User: What surface does this minibinder cover on its target, the MarR-family DNA-binding transcriptional regulator GbsR from Taibaiella?

Target sequence: MEQFRAKIEEHGNHYEKQGFSPVASRIMIYLILHPEGEATFEDIVSYFGVSKSAVSNALKLLSAMKIVTEMTKSGGRKRYFSSNFKEVFSTEWAVKGYRETREILEDIRKIRKQKDKVTEELGVIIEFIRLLEIEYPKIYEKARKNKQKK

Starting binder: MNMFVLILLRKLLRRLFDRMIREGKASDEELEAVYRALMRVLEMMQGPDSPEARRTRRAYREARARR

Co-folded model of the target and the binder:
Amino acid sequence: MEQFRAKIEEHGNHYEKQGFSPVASRIMIYLILHPEGEATFEDIVSYFGVSKSAVSNALKLLSAMKIVTEMTKSGGRKRYFSSNFKEVFSTEWAVKGYRETREILEDIRKIRKQKDKVTEELGVIIEFIRLLEIEYPKIYEKARKNKQKK
Amino acid sequence: MNMFVLILLRKLLRRLFDRMIREGKASDEELEAVYRALMRVLEMMQGPDSPEARRTRRAYREARARR
């Protein structure tokens, strides 16, 4: 894992700038790059040199977003964490996220009484997300089929 | 909620909230709705009481005090 420190910092910084916590951003990249596809809680704490609470909080955030999964291996007391790469792009998870986003924005639009540029932009964004709800499964299936033909 | 949607929501809600603060034209109900939505997104992405959440809360309190 030492060979990846520069990449973890580079890509972790990108997601931090998008609005994610600094520690969660870097743990996400760390687990994606990990040769074994998993790491213990203690490995993560040792690697980043941050507090146990900081790592724990970051892993909770990543798990809530379905980016990471936790497991305990037989006979052991150690917690293992791995990338949940398959689930994070699943049709069910994606469509649910778009629906929830559209619902939040619809509620905000209903409260707005002004017919200004912001209200018009909000309408376009809501429609774009509605189309994503419908089209995402089709796009994902097309991508999957194209991979299979090769 | 997936990470790409959270990125989109944060950008949109941040822009909308900052505009409402700057212009001062939104009703208390409109400002509060956007504020609460933004704070929930920040908590999901950054955890409780992040630096951005603290700045957002301060701006909200100041805006409500002026009304």
């Amino acid at each position: 894992m030492e060979q990846f420190r520069a990449k973890i910092e580079e890509h972790g910084n990108h997601y931090e700038k998008q609005g994610f916590s600094p520690v969660a951003s870097r743990i996400m990249i760390y687990l994606i790059l990990h040769p074994e596809g998993e790491a213990t809680f203690e490995d993560i704490v040792s690697y980043f040199g941050v507090s146990k609470s900081a790592v724990s909080n970051a892993l909770k955030l990543l798990s809530a977003m379905k980016i990471v999964t936790e497991m305990t291996k037989s006979g052991g007391r150690k917690r293992y964490f791995s990338s949940n790469f398959k689930e994070v792009f699943s049709t069910e998870w994606a469509v649910k996220g778009y629906r929830e986003t559209r619902e939040i924005l619809e509620d905000i639009r209903k409260i707005r009484k002004q017919k200004d540029k912001v209200t018009e932009e909000l309408g376009v964004i809501i429609e774009f997300i509605r189309l994503l709800e419908i089209e995402y499964p089709k796009i994902y299936e097309k991508a999957r089929k194209n991979k299979q033909k090769k | 909620m997936n990470m790409f949607v959270l990125i989109l929501l944060r950008k949109l809600l941040r822009r909308l909230f900052d505009r409402m603060i700057r212009e001062g034209k939104a009703s208390d109900e409109e400002l509060e709705a956007v504020y609460r939505a933004l704070m929930r997104v920040l908590e999901m992405m950054q955890g409780p009481d992040s630096p951005e959440a603290r700045r957002t809360r301060r701006a909200y309190r100041e805006a409500r005090a002026r009304r």

Expert: It covers a largely hydrophobic surface with polar edges. The binder's first helix lies against target Phe20, Met65, Phe89, Thr101, Leu105 and Ile125. Its second helix reaches target Ile111 at one end and the target loop from Gly19 to Ser21 at the other. All structures and binding outcomes here are computed, not measured.

User: Take the starting binder as the current lead. True or false: Glu29→Ile/Ala33→Leu changes its binding very little.

Expert: False; predicted binding deteriorates. In the binder's second helix, Ile29 rests on target Ile111 as the glutamate does, while Leu33 reaches target Ile108 and Ile111, where alanine only grazes the latter. However, binder Val5 and Leu9 lose their packing against target Thr101 and Leu105, respectively. The added bulk may unsettle the first helix, though neither substitution is tested alone.

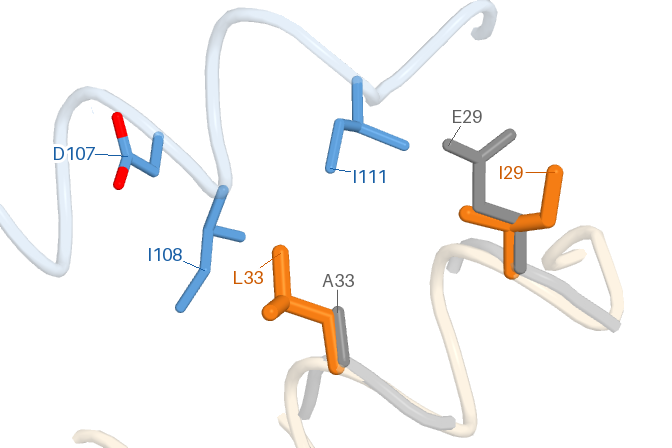
Glu29→Ile/Ala33→Leu near target Asp107, Ile108 and Ile111, with old side chains in gray, new ones in orange and target residues in blue. Each close-up shows one of several predicted models, with close polar atoms joined by dashes; some don't hold up in repeat predictions, and the text doesn't count them.

User: Sort Leu9→Phe into one of three bins: stronger binder, weaker binder or no change.

Expert: No change, by prediction. This first-helix leucine lies against target Thr101 and Leu105, and the ring keeps both while adding target Ile104. Contacts near the binder's N-terminus are both gained and lost. The site seems to accept either hydrophobic side chain, and the current lead keeps leucine.

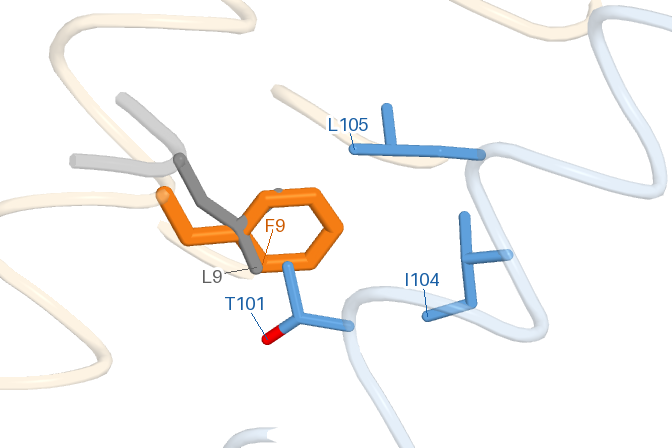
Leu9→Phe beside target Thr101, Ile104 and Leu105.

User: Claim: the Leu16→Phe design binds better than the current lead. Agree or disagree?

Expert: Disagree; it is predicted to be about equal. Binder Leu16, in the first helix, only brushes target Ile108, Arg112 and Val118. Phenylalanine settles against target Val118 and Leu122, but this closer nonpolar contact brings no clear advantage and is not kept.

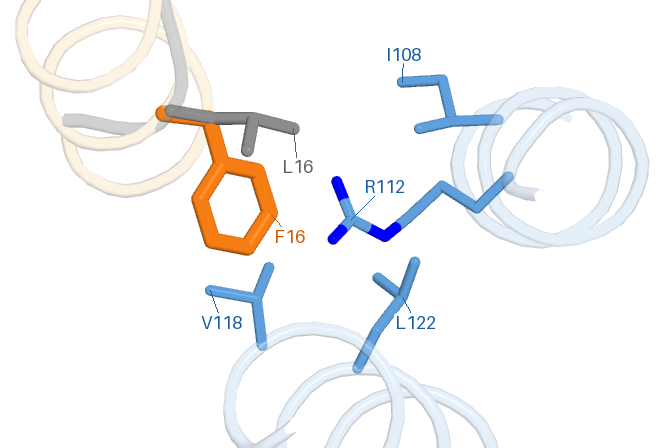
Leu16→Phe with target Ile108, Arg112, Val118 and Leu122.

User: Does Glu30→Pro make the binder stick better to the target?

Expert: No, it makes modelled binding worse. Glu30, in the binder's second helix, lies against target Ile111 and Arg112 and hydrogen-bonds to the backbone of target Lys113. Proline preserves the packing but loses that bond, and the binder's first helix gives up some packing too. The missing bond or proline's constrained backbone could be responsible.

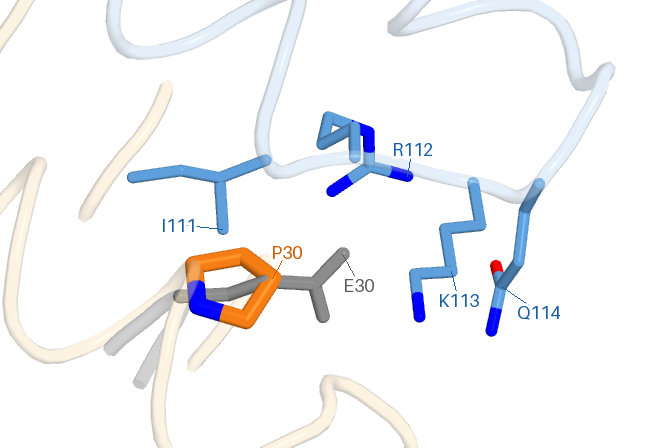
Glu30→Pro near target Ile111, Arg112, Lys113 and Gln114.

User: Is the effect of Met45→Pro on affinity positive, negative or null?

Expert: Negative, and the predicted loss is large. Met45, in the binder's second helix, covers target Gly19 and Phe20 and forms a backbone-to-backbone hydrogen bond with target Ser21. The proline design cannot be placed reliably on the target, so its contacts are unknown. Proline lacks both methionine's reach and a backbone NH, and it plausibly distorts the helix where it meets this loop.

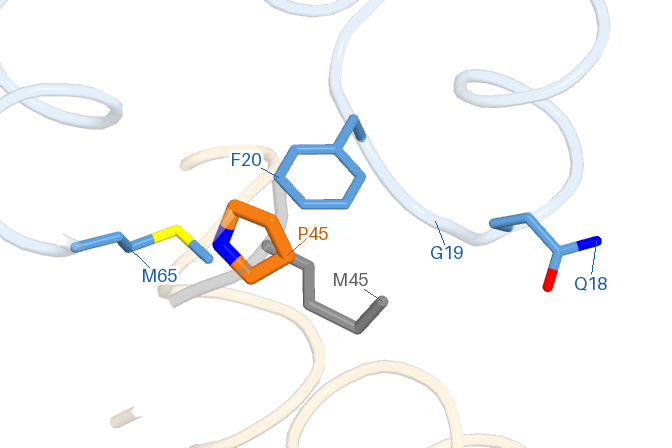
Met45→Pro with target Gln18, Gly19, Phe20 and Met65.

User: Is the Leu6→Tyr design a stronger or weaker binder than the current lead?

Expert: Weaker, as modelled. At this first-helix position, both side chains lean on target Met65, so the contacts do not explain the drop. A larger ring with a polar hydroxyl may fit beside the methionine less comfortably than leucine.

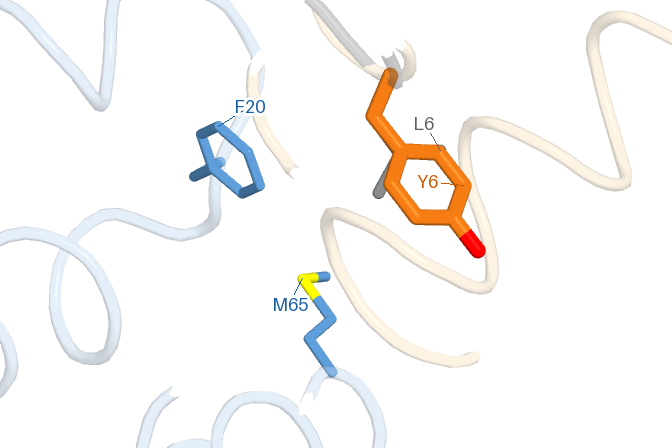
Leu6→Tyr beside target Phe20 and Met65.

User: True or false: compared with the current lead, Phe4→Trp/Glu29→Asp changes binding very little.

Expert: True, according to the prediction. Binder Phe4 sits against target Phe89, whereas tryptophan only skims target Tyr15 and Phe89. On the binder's other helix, the shorter Asp29 keeps just a light touch on target Ile111. Both contacts loosen without evident cost, and neither substitution is carried forward.

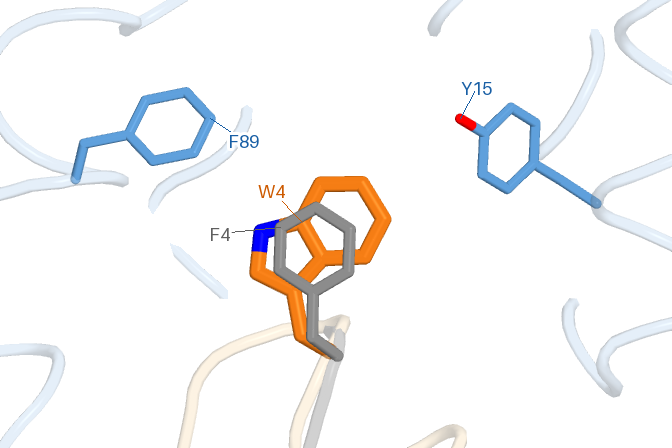
Phe4→Trp near target Tyr15 and Phe89.

User: Where does Lys25→Leu belong: stronger binder, weaker binder or no change?

Expert: Weaker binder, by prediction. Lys25, in the loop between the binder's first two helices, grazes target Gln114. With leucine, the binder's backbone hydrogen-bonds to that glutamine, so the contacts offer no reason for the decline. Lysine may simply suit a loop at the interface's edge better.

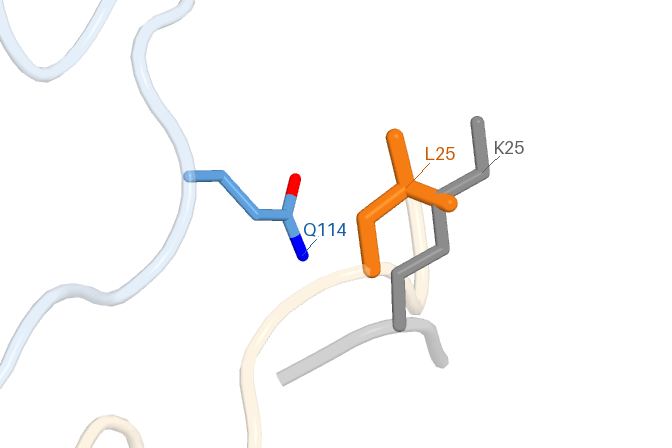
Lys25→Leu beside target Gln114.

User: Claim: Glu43→Gln gives a better binder than the current lead. Agree or disagree?

Expert: Disagree; computed binding is about equal. Either residue in this second-helix position makes only glancing contact with target Leu61, which suggests the charge matters little here. The starting binder remains the current lead.

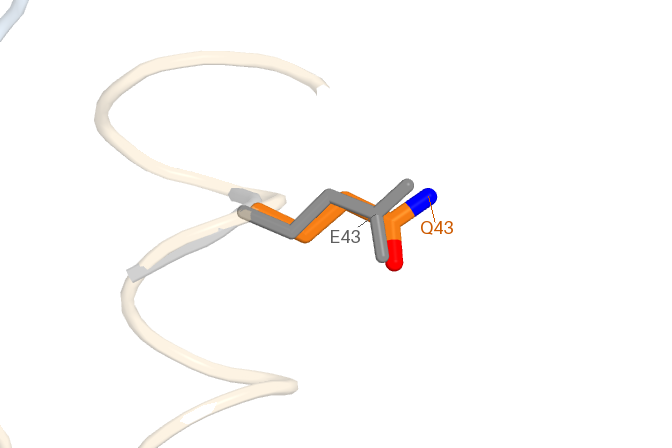
Glu43→Gln, with no target residue close enough to be drawn.

User: Does Leu6→Trp/Arg19→Met help the binder hold on to the target?

Expert: No, predicted binding is far worse. In the binder's first helix, Trp6 still meets target Met65, and Met19 keeps arginine's contact with target Val118 while adding target Glu121. New contacts form elsewhere, but binder Val5 and Leu9 come away from target Thr101 and Leu105. Crowding at position 6 would agree with the tyrosine result, though removing a positive charge near target Glu121 could also contribute.

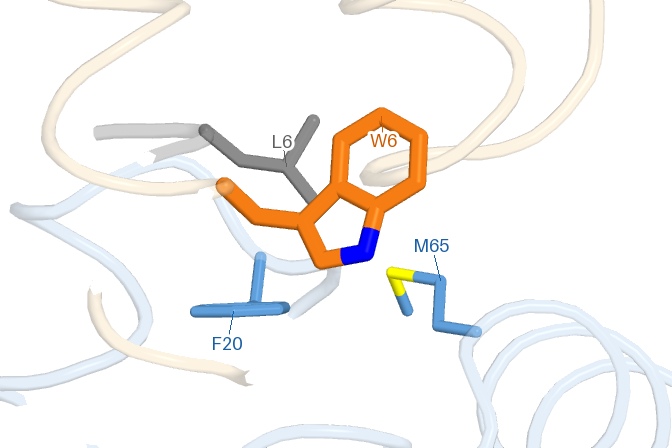
Leu6→Trp beside target Phe20 and Met65.

User: Is the effect of Leu13→Gly/Lys25→Tyr on affinity positive, negative or null?

Expert: Strongly negative, as computed. Binder Leu13 lightly touches target Ile108, while glycine has no lasting contact. In the binder's loop, Tyr25 brushes target Gln114, as lysine does, and also target Asp116. The salt bridge from binder Arg15 to target Glu121 disappears. Flexible glycine may destabilize the first helix, but its share cannot be separated from the tyrosine's.

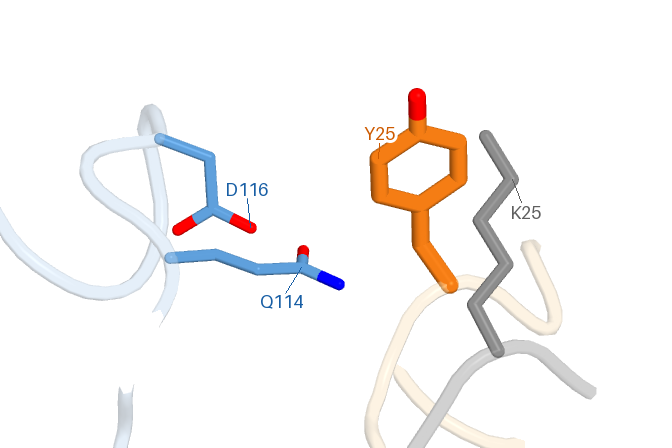
Lys25→Tyr near target Gln114 and Asp116.

User: Is the Leu13→Phe/Arg15→Lys design stronger or weaker than the current lead?

Expert: Neither; it is expected to bind about as well. Binder Phe13 turns leucine's marginal contact into packing against target Ile104, Leu105 and Ile108. Meanwhile, binder Lys15 fails to keep arginine's salt bridge to target Glu121, and binder Leu9 loses target Leu105. Gains and losses may cancel, and the pair is not kept.

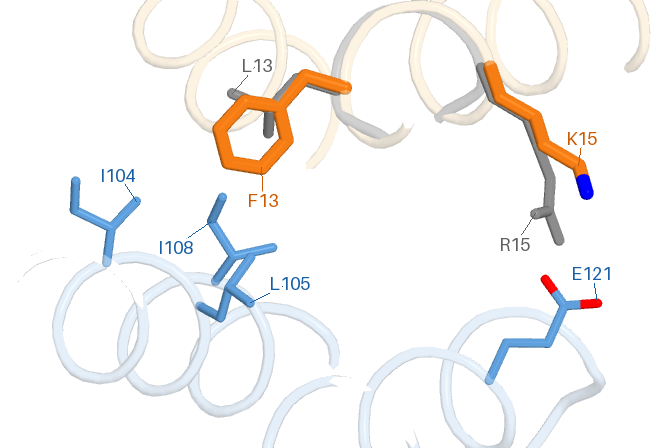
Leu13→Phe/Arg15→Lys with target Ile104, Leu105, Ile108 and Glu121.

User: True or false: Val5→Ala/Leu8→Phe leaves binding much as it is.

Expert: False; predicted binding improves, and this design becomes the current lead. In the binder's first helix, Leu8 scarcely reaches target Ile129, but Phe8 fits against target Thr101, Ile125 and Ile129. Binder Ala5 trades valine's contacts with target Tyr98 and Thr101 for target Gly97, and binder Asn2 gains a hydrogen bond to the backbone of target Ala94. The ring may fill a hydrophobic gap while alanine lets the helix sit closer, but the credit belongs to the pair.

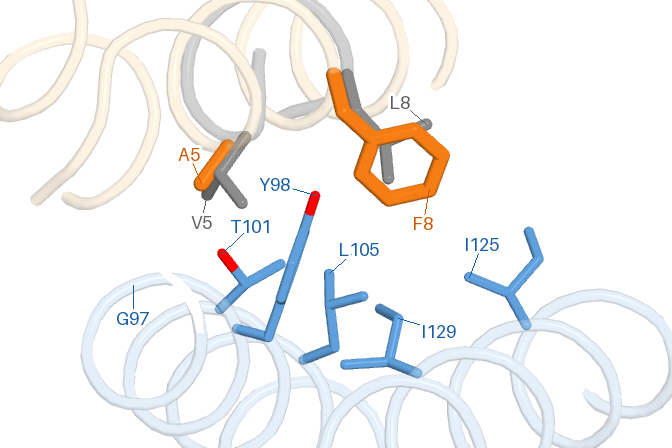
Val5→Ala/Leu8→Phe among target Gly97, Tyr98, Thr101, Leu105, Ile125 and Ile129.

User: Sort Asn2→Pro/Met44→Glu: stronger binder, weaker binder or no change?

Expert: Stronger binder in the prediction, so both substitutions join the current lead. Just before the binder's first helix, Asn2 touches target Trp93 and bonds to the backbone of target Ala94. Proline gives up the bond and nestles against target Trp93 and Gly97, while binder Phe4 shifts from target Phe89 to Ala94 and Tyr98. In the second helix, position 44 only skims target Leu61 and Met65 with either residue. Proline may usefully stiffen the helix's start, although the glutamate could also contribute.

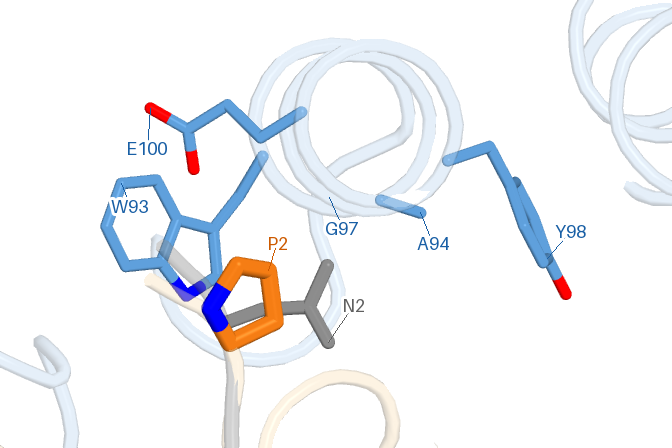
Asn2→Pro near target Trp93, Ala94, Gly97, Tyr98 and Glu100.

User: Claim: the Leu9→Tyr/Arg19→Tyr design binds better than the current lead. Agree or disagree?

Expert: Disagree; it is predicted to bind far worse. Binder Tyr9 meets target Thr101, Ile104 and Leu105, just as leucine does in the current lead, and binder Tyr19 firms up arginine's faint contact with target Val118. Binder Met1 loses target Glu100, and binder Phe4 slips back from target Ala94 and Tyr98 to Phe89. Since phenylalanine at position 9 is tolerated in the starting binder, burying a hydroxyl is a plausible cost, but position 19 cannot be ruled out.

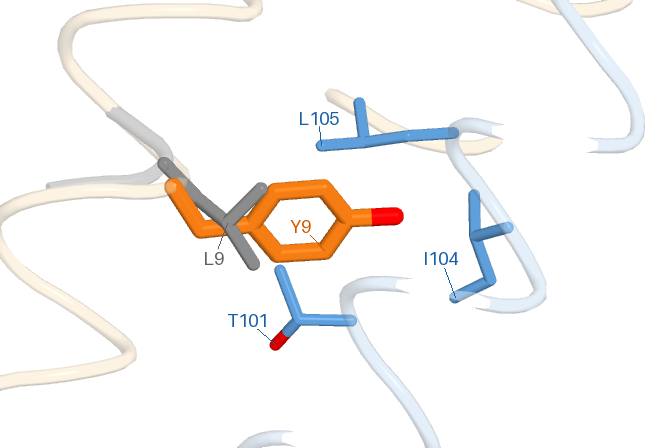
Leu9→Tyr beside target Thr101, Ile104 and Leu105.

User: Does Met3→Phe make the binder stick better?

Expert: Yes, it improves modelled binding and enters the current lead. Early in the binder's first helix, Met3 touches target Tyr15, Phe20, Met28 and Ile67. Phenylalanine keeps target Phe20 and Ile67 and exchanges the others for Val88 and Phe89. Binder Phe4 also regains target Phe89, though binder Ala5 loses target Gly97. This lone substitution earns the credit, probably because a rigid ring suits that cluster of aromatic and branched side chains.

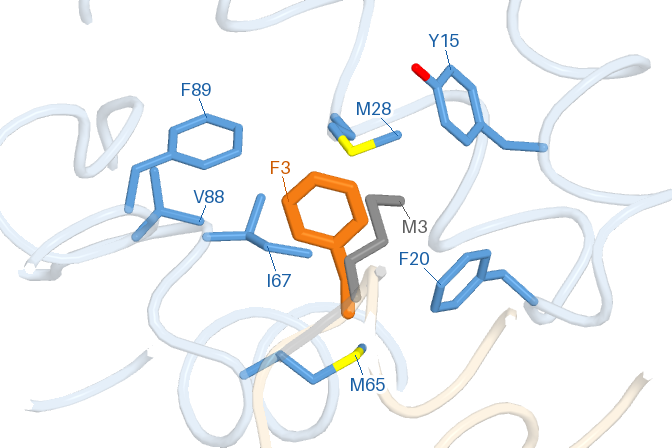
Met3→Phe among target Tyr15, Phe20, Met28, Met65, Ile67, Val88 and Phe89.

User: Is the effect of Met1→Gly/Leu13→Ile on affinity positive, negative or null?

Expert: Negative, by a wide predicted margin. The binder's terminal Met1 rests on target Glu100, while glycine makes no stable contact. Binder Ile13 grazes target Leu105 in place of Ile108. Binder Phe3 also loses target Phe89, and binder Phe4 loses target Ala94 and Tyr98. Removing methionine may loosen the N-terminus, and beta-branched isoleucine may suit the helix less than leucine; neither effect is isolated.

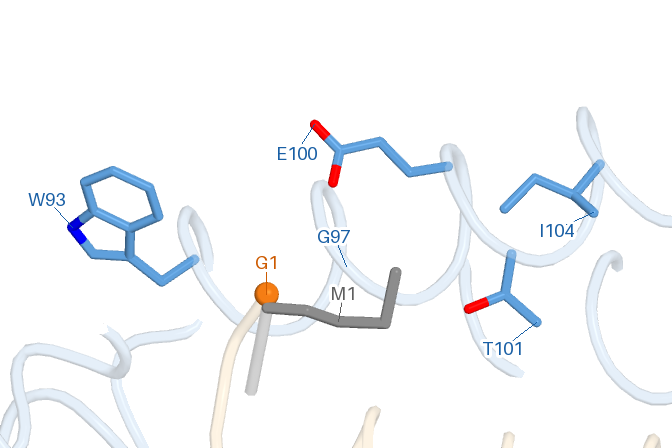
Met1→Gly near target Trp93, Gly97, Glu100, Thr101 and Ile104.

User: Which design is best overall?

Expert: The one carrying Asn2→Pro/Met3→Phe/Val5→Ala/Leu8→Phe/Met44→Glu. It is predicted to bind far better than the starting binder, and its interface is modelled with confidence.

Final binder: MPFFALIFLRKLLRRLFDRMIREGKASDEELEAVYRALMRVLEEMQGPDSPEARRTRRAYREARARR

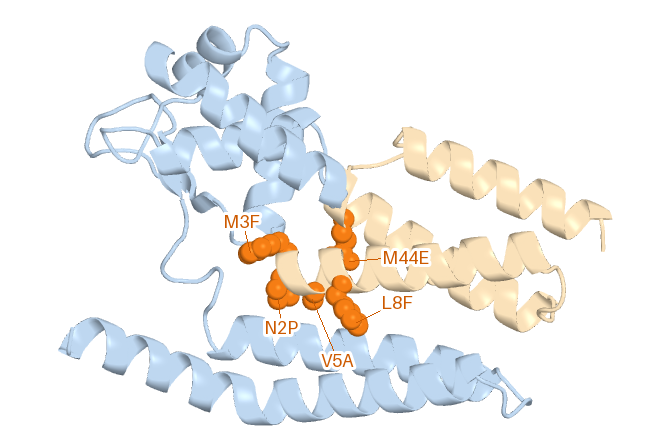
The whole final complex, with the target in pale blue, the binder in pale orange and side chains that differ from the start as orange spheres.

User: What does this target want from a binder?

Expert: The predictions favor a closely fitted hydrophobic first helix. Binder Phe3 and Phe4 engage the aromatic patch around target Phe20, Phe89 and Tyr98. Binder Phe8, paired with a small Ala5, reaches target Ile125 and Ile129. Leucines at binder positions 6, 9 and 12 cover target Met65, Leu105 and Ile125. Ahead of the helix, the favored design keeps Met1 and sets Pro2 against target Trp93, a substitution tested only alongside Glu44.

Polar contacts frame this core. Binder Arg10, Met45 and Gln46 hydrogen-bond to the target backbone between Gln18 and Ser21, and binder Glu30 forms a salt bridge with target Arg112.

The predictions disfavor proline at binder positions 30 and especially 45, tyrosine at 6 and leucine at 25. Paired substitutions also cast suspicion on tryptophan at 6, tyrosine at 9, glycine at 1 or 13, and replacing Arg19. Extra hydrophobic contact alone is not enough, as phenylalanine at 9 or 16 shows: every predicted gain includes a change in how the binder's first eight residues fit the target.